Mutating a nanobody against ribonuclease HI

The target is ribonuclease HI from Enterobacteriaceae: MKMVKIYSTGGCDAATREGSAEIVLECEGKIKYLTFSYSDTTANRCILHGLIDGVNCLKKPCNVELISSCELGVKKAQKGKGVNVDLHQELCGILIKKECEYSFSVMHGEGDILNAFIRKHRTKR

The starting nanobody, numbered sequentially along its chain, is: QLQLVESGGGLVQAGGSMRLSCAASRNIEGLVIGWHRQAPGKQRELVAKIYLYYRRYADSVKGRFTISRDNTKNTVYLQMNSLKVEDTAVYYCAAREFLDKEEYWGQGTQVTVSS

In silico complex, binder last:
């Protein structure tokens, strides 16, 4: 199976609760940049939504590395706990459906570094 | 596999300026590179970091220090202005690949600021 890296960053305006994710998919040196908008959400939920939307782009079974700068509550969600267990269940469900193996990687305290990497691949469409 | 050599340190009077250089043995464009310092009896601390367009500074050096790079020379610089006695330390260059946890370190260069 091919190795795919999915990078997700997200943000949310606390006052309006409008949010977005920017993601990069990387496979064998090829890059795909995508953005998504979400309503009534939080920053961590936007990151998870971005990972879900990134996995949805996969056409074949892959080894997937899921990359963020924040702990997303993966260990709690694996025990059926946490505020974002619903999105973790959706993410795991899609990965199983697409027959993907996966792992989570957290760039602790390096959100700005991850953002710089993702922004390098922004398109001006 | 990556070698880093710092230079440019020495003795300077308070209020003065100094420029440190970190020469790398290979292309630096995709690397996360930072300057750290360690004063006697203190823990090593991040001074400045550079990656692509992104730069970060310790609060104690903001507005006085500037990190920059020259990819054609595989060199990262630290311009230090308005130096204070508190800036006295051994300054180290460190670099890593974007996702790797393993950092490569130089041997350090002494900066001494006299009053």
């Amino acid at each position: 199976m091919k190795m795919v890296k999915i990078y997700s960053t997200g943000g949310c305006d606390a006052a309006t609760r409008e949010g977005s994710a920017e993601i990069v998919l990387e496979c064998e040196g090829k890059i795909k940049y995508l953005t998504f908008s979400y309503s009534d959400t939080t920053a961590n939920r936007c990151i998870l939504h971005g990972l879900i939307d990134g996995v949805n782009c996969l056409k074949k079974p892959c080894n997937v590395e899921l990359i963020s700068s924040c702990e997303l509550g993966v260990k709690k969600a694996q025990k059926g706990k946490g505020v974002n267990v619903d999105l973790h269940q959706e993410l795991c469900g899609i990965l199983i459906k697409k027959e993907c193996e996966y792992s989570f990687s957290v760039m602790h305290g390096e959100g700005d570094i991850l953002n710089a990497f993702i922004r390098k691949h922004r398109t001006k469409r | 596999q990556l070698q880093l050599v710092e230079s440019g340190g020495g003795l300077v009077q308070a209020g003065g300026s100094m420029r440190l250089s970190c020469a790398a043995s290979r292309n630096i464009e995709g690397l996360v590179i930072g300057w750290h310092r360690q004063a006697p009896g203190k823990q090593r601390e991040l001074v400045a970091k550079i990656y692509l367009y992104y730069r970060r500074y310790a609060d104690s050096v903001k507005g006085r220090f500037t990190i920059s790079r020259d990819n054609t020379k595989n060199t990262v610089y630290l311009q230090m202005n308005s130096l204070k006695v508190e800036d006295t330390a051994v300054y180290y260059c460190a670099a890593r690949e974007f996702l790797d946890k393993e950092e490569y370190w130089g041997q350090g260069t002494q900066v001494t600021v006299s009053s």

All structures and outcomes here are computed predictions, not laboratory measurements.

Variant 1. The nanobody takes Y51L in CDR2 and L99F in CDR3, and the predicted effect is strongly negative. Originally, its Tyr51 rests on the target's helical residues Ile113, Ala116 and Phe117, while its Leu99 meets target Lys5, Tyr7, Ile67 and Met107. The variant cannot be placed reliably, so neither mutation can be blamed individually. The starting design remains the incumbent.

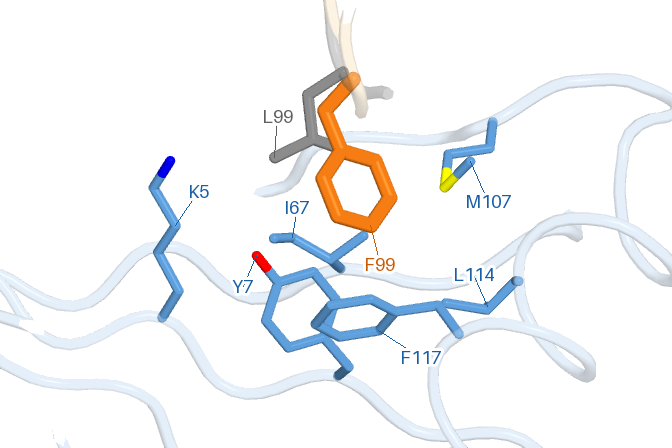
L99F overlaid on the earlier pose, with the old side chain gray, the new one orange, and target residues including Tyr7, Ile67 and Met107 blue. Dashes in these pictures mark polar contacts in a single prediction; the text goes by what most predictions agree on, which may be fewer bonds.

Variant 2. Combining V32I in CDR1 with L99F gives a nanobody predicted to bind more weakly. Binder Ile32 touches target Ile113 just as valine does. Binder Phe99 keeps target Tyr7 but trades Lys5, Ile67 and Met107 for Glu26 and Phe117. The ring may fit the leucine's site poorly, though its effect is not isolated.

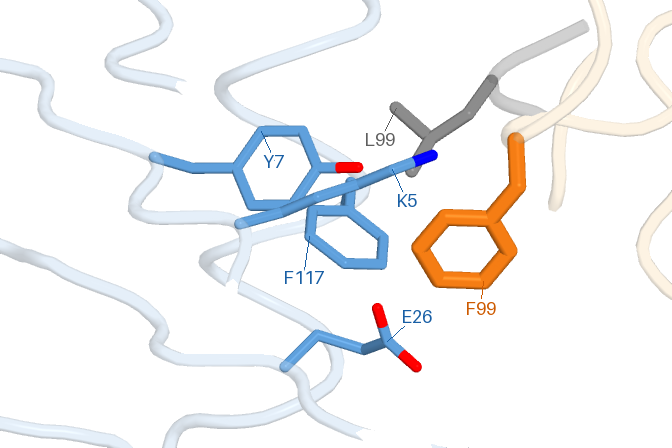
L99F, with the old binder overlaid on the new pose, beside target Lys5, Tyr7, Glu26 and Phe117.

Variant 3. Y53D, in CDR2, has a positive predicted effect. The binder's Tyr53 has no stable partner, whereas Asp53 forms a salt bridge with target Arg119. This charge pairing probably explains the gain, which comes even though binder Phe98 loses target Leu114. Y53D is carried forward.

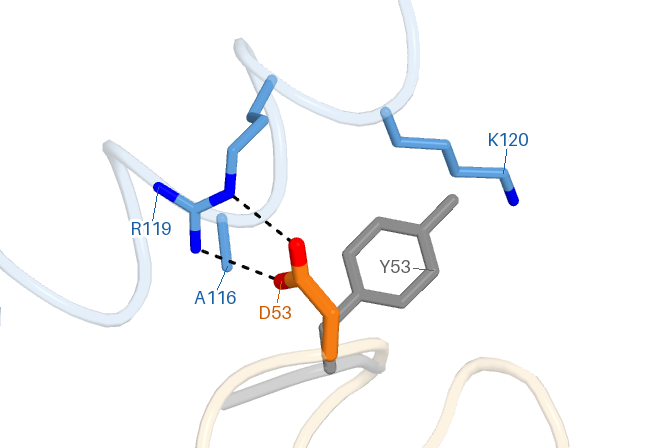
Y53D with target Ala116, Arg119 and Lys120.

Variant 4. With D53E, the nanobody is predicted to bind more weakly than the new incumbent. Its Glu53 keeps the negative charge but loses the bridge to target Arg119 and finds no lasting replacement. Glutamate is one methylene longer, suggesting that the charge's placement matters. Aspartate stays.

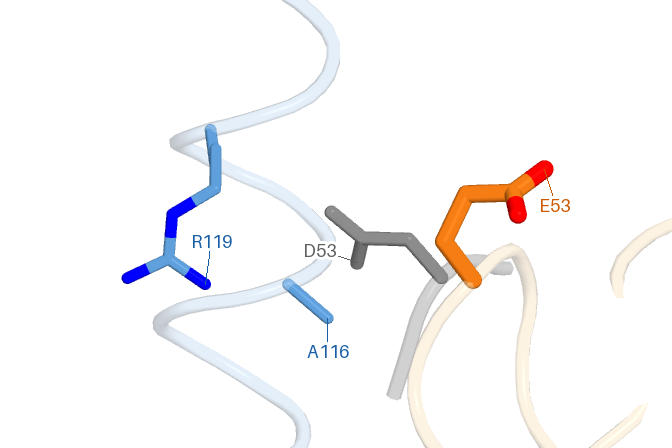
D53E with target Ala116 and Arg119.

Variant 5. Y51L now comes alone, and its predicted effect is strongly negative. It removes the ring lying against target Ile113, Ala116 and Phe117, and no dependable pose emerges. Leucine is hydrophobic too, so this helical surface seems to need the breadth of an aromatic side chain.

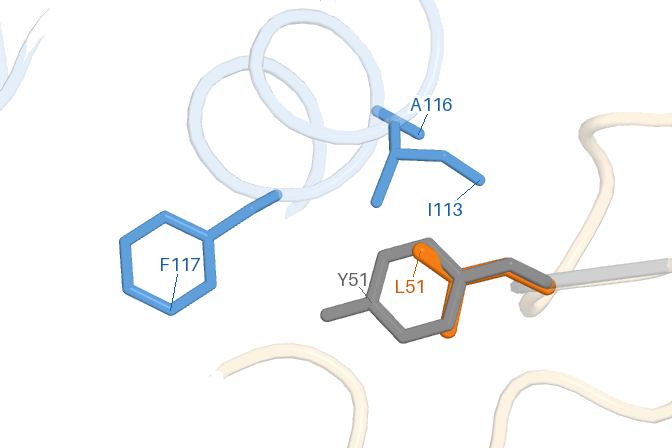
Y51L overlaid on the earlier pose, with target Ile113, Ala116 and Phe117.

Variant 6. K101R, in CDR3, leaves predicted binding essentially unchanged. Neither lysine nor arginine engages the target consistently here, and the swap preserves the positive charge. It is not adopted.

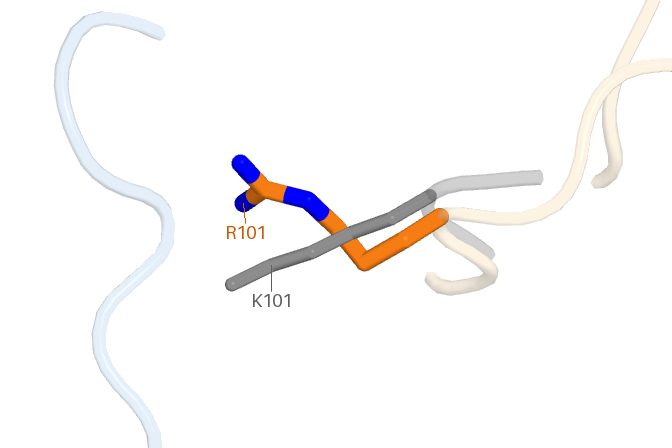
K101R, with no target residue near enough to draw.

Variant 7. The CDR3 mutations R96W and F98V together have a negative predicted effect. Binder Trp96 exchanges arginine's salt bridge to target Glu110 for packing against Met107 and Ile113. Binder Val98 retains target Tyr7 and Phe117 but, unlike phenylalanine, misses Met107 and Ile113. The nanobody shifts: its Lys49 and Arg56 pair with target Glu110 and Asp112, respectively, while its Asp53 loses target Arg119 and its Leu99 sheds some packing. The new contacts apparently fail to repay those losses.

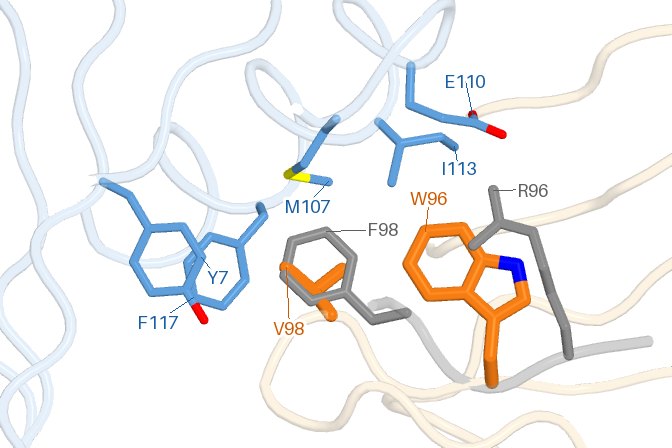
R96W and F98V with target Tyr7, Met107, Glu110, Ile113 and Phe117.

Variant 8. The L99I variant is predicted to bind much more weakly. The incumbent's Leu99 lies against target Lys5, Tyr7 and Met107, whereas Ile99 reaches Ile67 and Met107. Isoleucine has the same mass but branches nearer the backbone, which may keep it from fitting against the strand residues Lys5 and Tyr7 of the target. Extra packing by binder Tyr54 and Phe98 does not compensate.

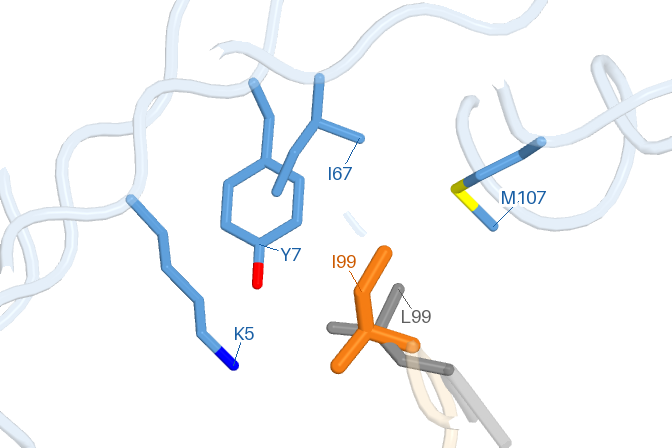
L99I with target Lys5, Tyr7, Ile67 and Met107.

Variant 9. For Y51A with Y54F, both in CDR2, the predicted effect is strongly negative. Alanine removes the ring at binder position 51. Phenylalanine removes the hydroxyl of binder Tyr54, a residue that hydrogen-bonds to target Asp112 and leans on Asp112 and Ile113. The resulting pose is too uncertain to interpret. Given variant 5, losing the ring could suffice, so Y54F cannot be judged separately.

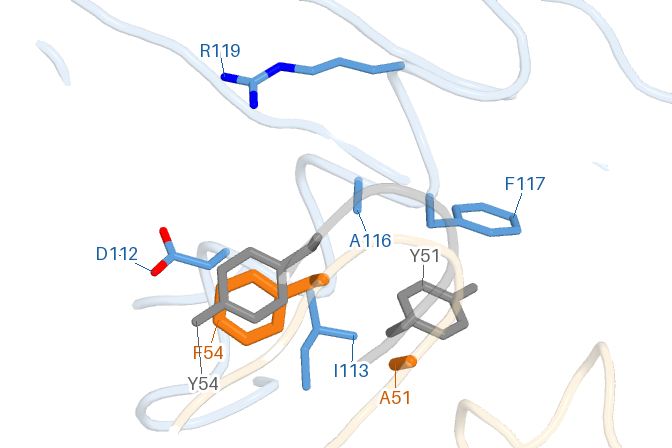
Y51A and Y54F with target Asp112, Ile113, Ala116, Phe117 and Arg119.

Variant 10. K49V, in CDR2, yields a nanobody predicted to bind more tightly. Binder Lys49 bridges to target Glu110 in the starting design, but in the incumbent it only grazes Ile113. Binder Val49 makes no persistent contact, while Phe98 regains target Leu114. Removing an underused charge may help, although the contacts do not clearly explain the gain. The incumbent now carries K49V and Y53D.

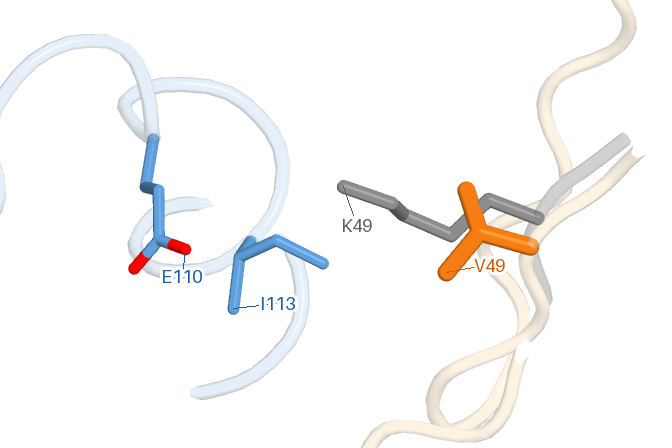
K49V with target Glu110 and Ile113.

Variant 11. Pairing V32I with K101R has a roughly neutral predicted effect. Binder position 32 still touches target Ile113, and position 101 still lacks a partner. Elsewhere, binder Tyr54 gains a hydrogen bond to target Asp112, while packing against target Leu114 and Lys5 is lost. Neither mutation is kept.

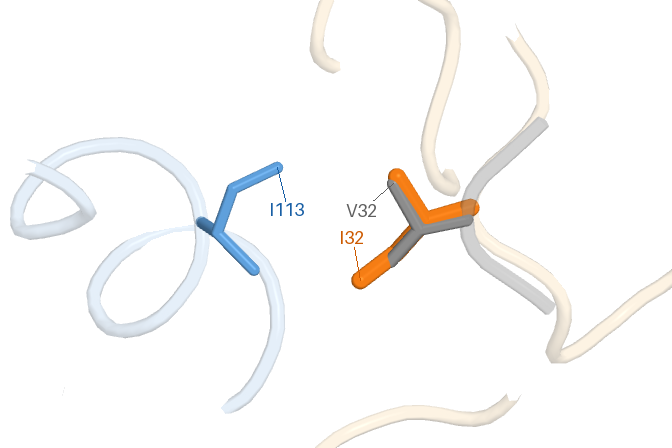
V32I with target Ile113.

Variant 12. After G30Y in CDR1, predicted binding is about the same. Where glycine has no stable contact, binder Tyr30 lies against target Lys120, and binder Tyr54 again gains its hydrogen bond to target Asp112. Added contacts need not improve a design, and the incumbent stands.

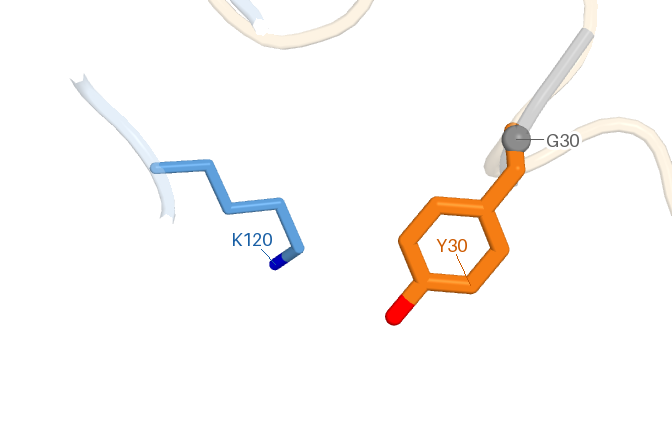
G30Y with target Lys120.

Variant 13. With F98Y, the nanobody is predicted to bind far more weakly. Its Phe98 sits among target Tyr7, Met107, Ile113, Leu114 and Phe117, whereas the tyrosine variant has no trustworthy placement. This largely nonpolar patch plausibly offers the added hydroxyl neither room nor a hydrogen-bonding partner.

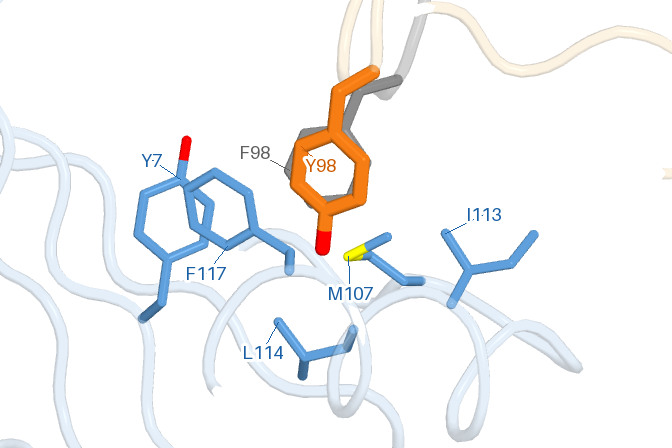
F98Y with target Tyr7, Met107, Ile113, Leu114 and Phe117.

Variant 14. D53Y and K101Y together have a strongly negative predicted effect. Restoring binder Tyr53 removes the salt bridge to target Arg119. Binder Tyr101 adds a hydrogen bond to target Glu110, while binder Leu99 loses target Lys5. Variants 3 and 4 point to the missing bridge as a likely cause, but K101Y may also contribute.

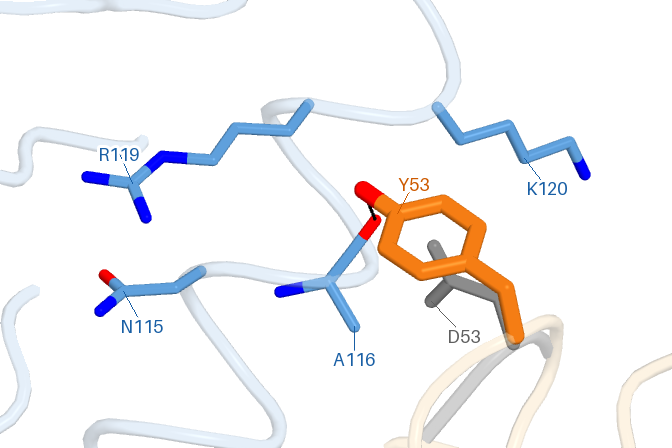
D53Y with target Asn115, Ala116, Arg119 and Lys120.

Variant 15. G30Y returns alongside Y51F, and the predicted effect is positive. Binder Phe51 preserves tyrosine's contacts with target Ile113, Ala116 and Phe117, so the hydroxyl appears dispensable. Replacing the unengaged glycine, binder Tyr30 now lies against target Phe117, Lys120 and His121 and hydrogen-bonds to His121. Binder Glu29 gains a salt bridge to target Lys120, and binder Leu52 reaches target Ala116, although binder Phe98 loses target Leu114. Since G30Y alone is neutral, Y51F may help by itself or by letting the other new ring settle. Both join the incumbent.

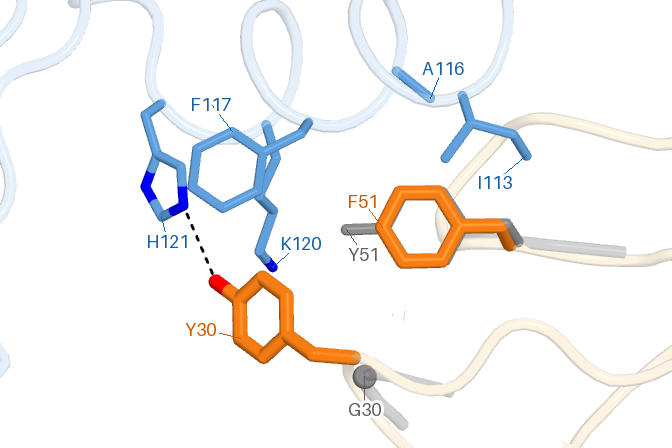
G30Y and Y51F with target Ile113, Ala116, Phe117, Lys120 and His121.

Variant 16. A nanobody carrying E29W in CDR1 and F98L in CDR3 is predicted to bind more weakly. Its Trp29 touches target Lys120 but cannot form glutamate's salt bridge. Its Leu98 keeps target Tyr7, Met107 and Phe117 but loses Ile113. Binder Tyr30 and Leu52 also give up some packing. Either the lost charge or the lost ring could be responsible, and neither mutation is kept.

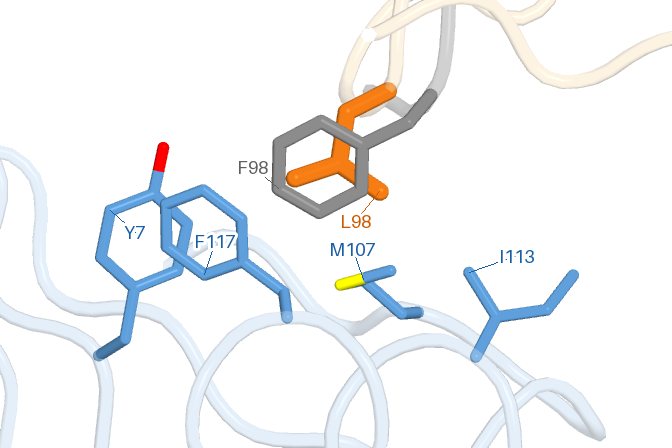
F98L with target Tyr7, Met107, Ile113 and Phe117.

The best design is variant 15, which carries G30Y, K49V, Y51F and Y53D and is predicted to bind much more tightly than the starting nanobody: QLQLVESGGGLVQAGGSMRLSCAASRNIEYLVIGWHRQAPGKQRELVAVIFLDYRRYADSVKGRFTISRDNTKNTVYLQMNSLKVEDTAVYYCAAREFLDKEEYWGQGTQVTVSS

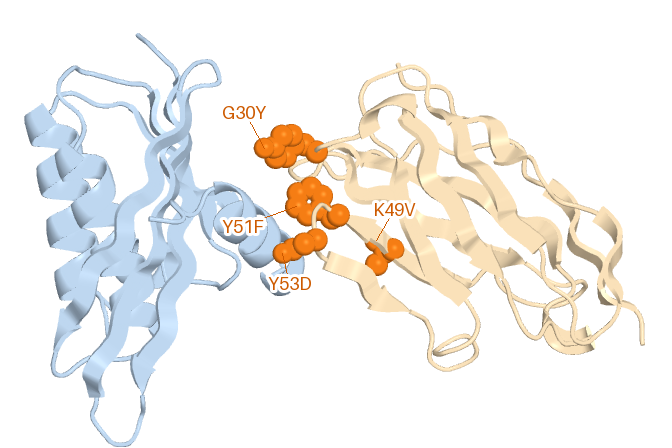
The final complex, with the target pale blue, the binder pale orange, and the side chains from G30Y, K49V, Y51F and Y53D as orange spheres.

Against this target, the predictions favor a closely fitted hydrophobic core. An aromatic ring at binder position 51 covers target Ile113, Ala116 and Phe117. Phenylalanine at 98 spans target Tyr7, Met107, Ile113 and Phe117, and leucine at 99 extends onto target Lys5, Tyr7 and Met107. Binder Val32, Leu52 and Tyr54 add supporting packing, and Tyr30, in the company of Phe51, reaches target His121.

Around that core, the favored design matches charges: binder Asp53 with target Arg119, binder Glu29 with target Lys120, and binder Arg96 with target Glu110. Valine is preferred to lysine at binder position 49, while conservative swaps at 32 and 101 appear to matter little.

The predictions disfavor leucine at binder position 51, glutamate or tyrosine at 53, tyrosine at 98 and isoleucine at 99. Alanine at 51, phenylalanine at 99, smaller side chains at 98 and tryptophan at 29 or 96 also look unpromising, though each appears only alongside another mutation.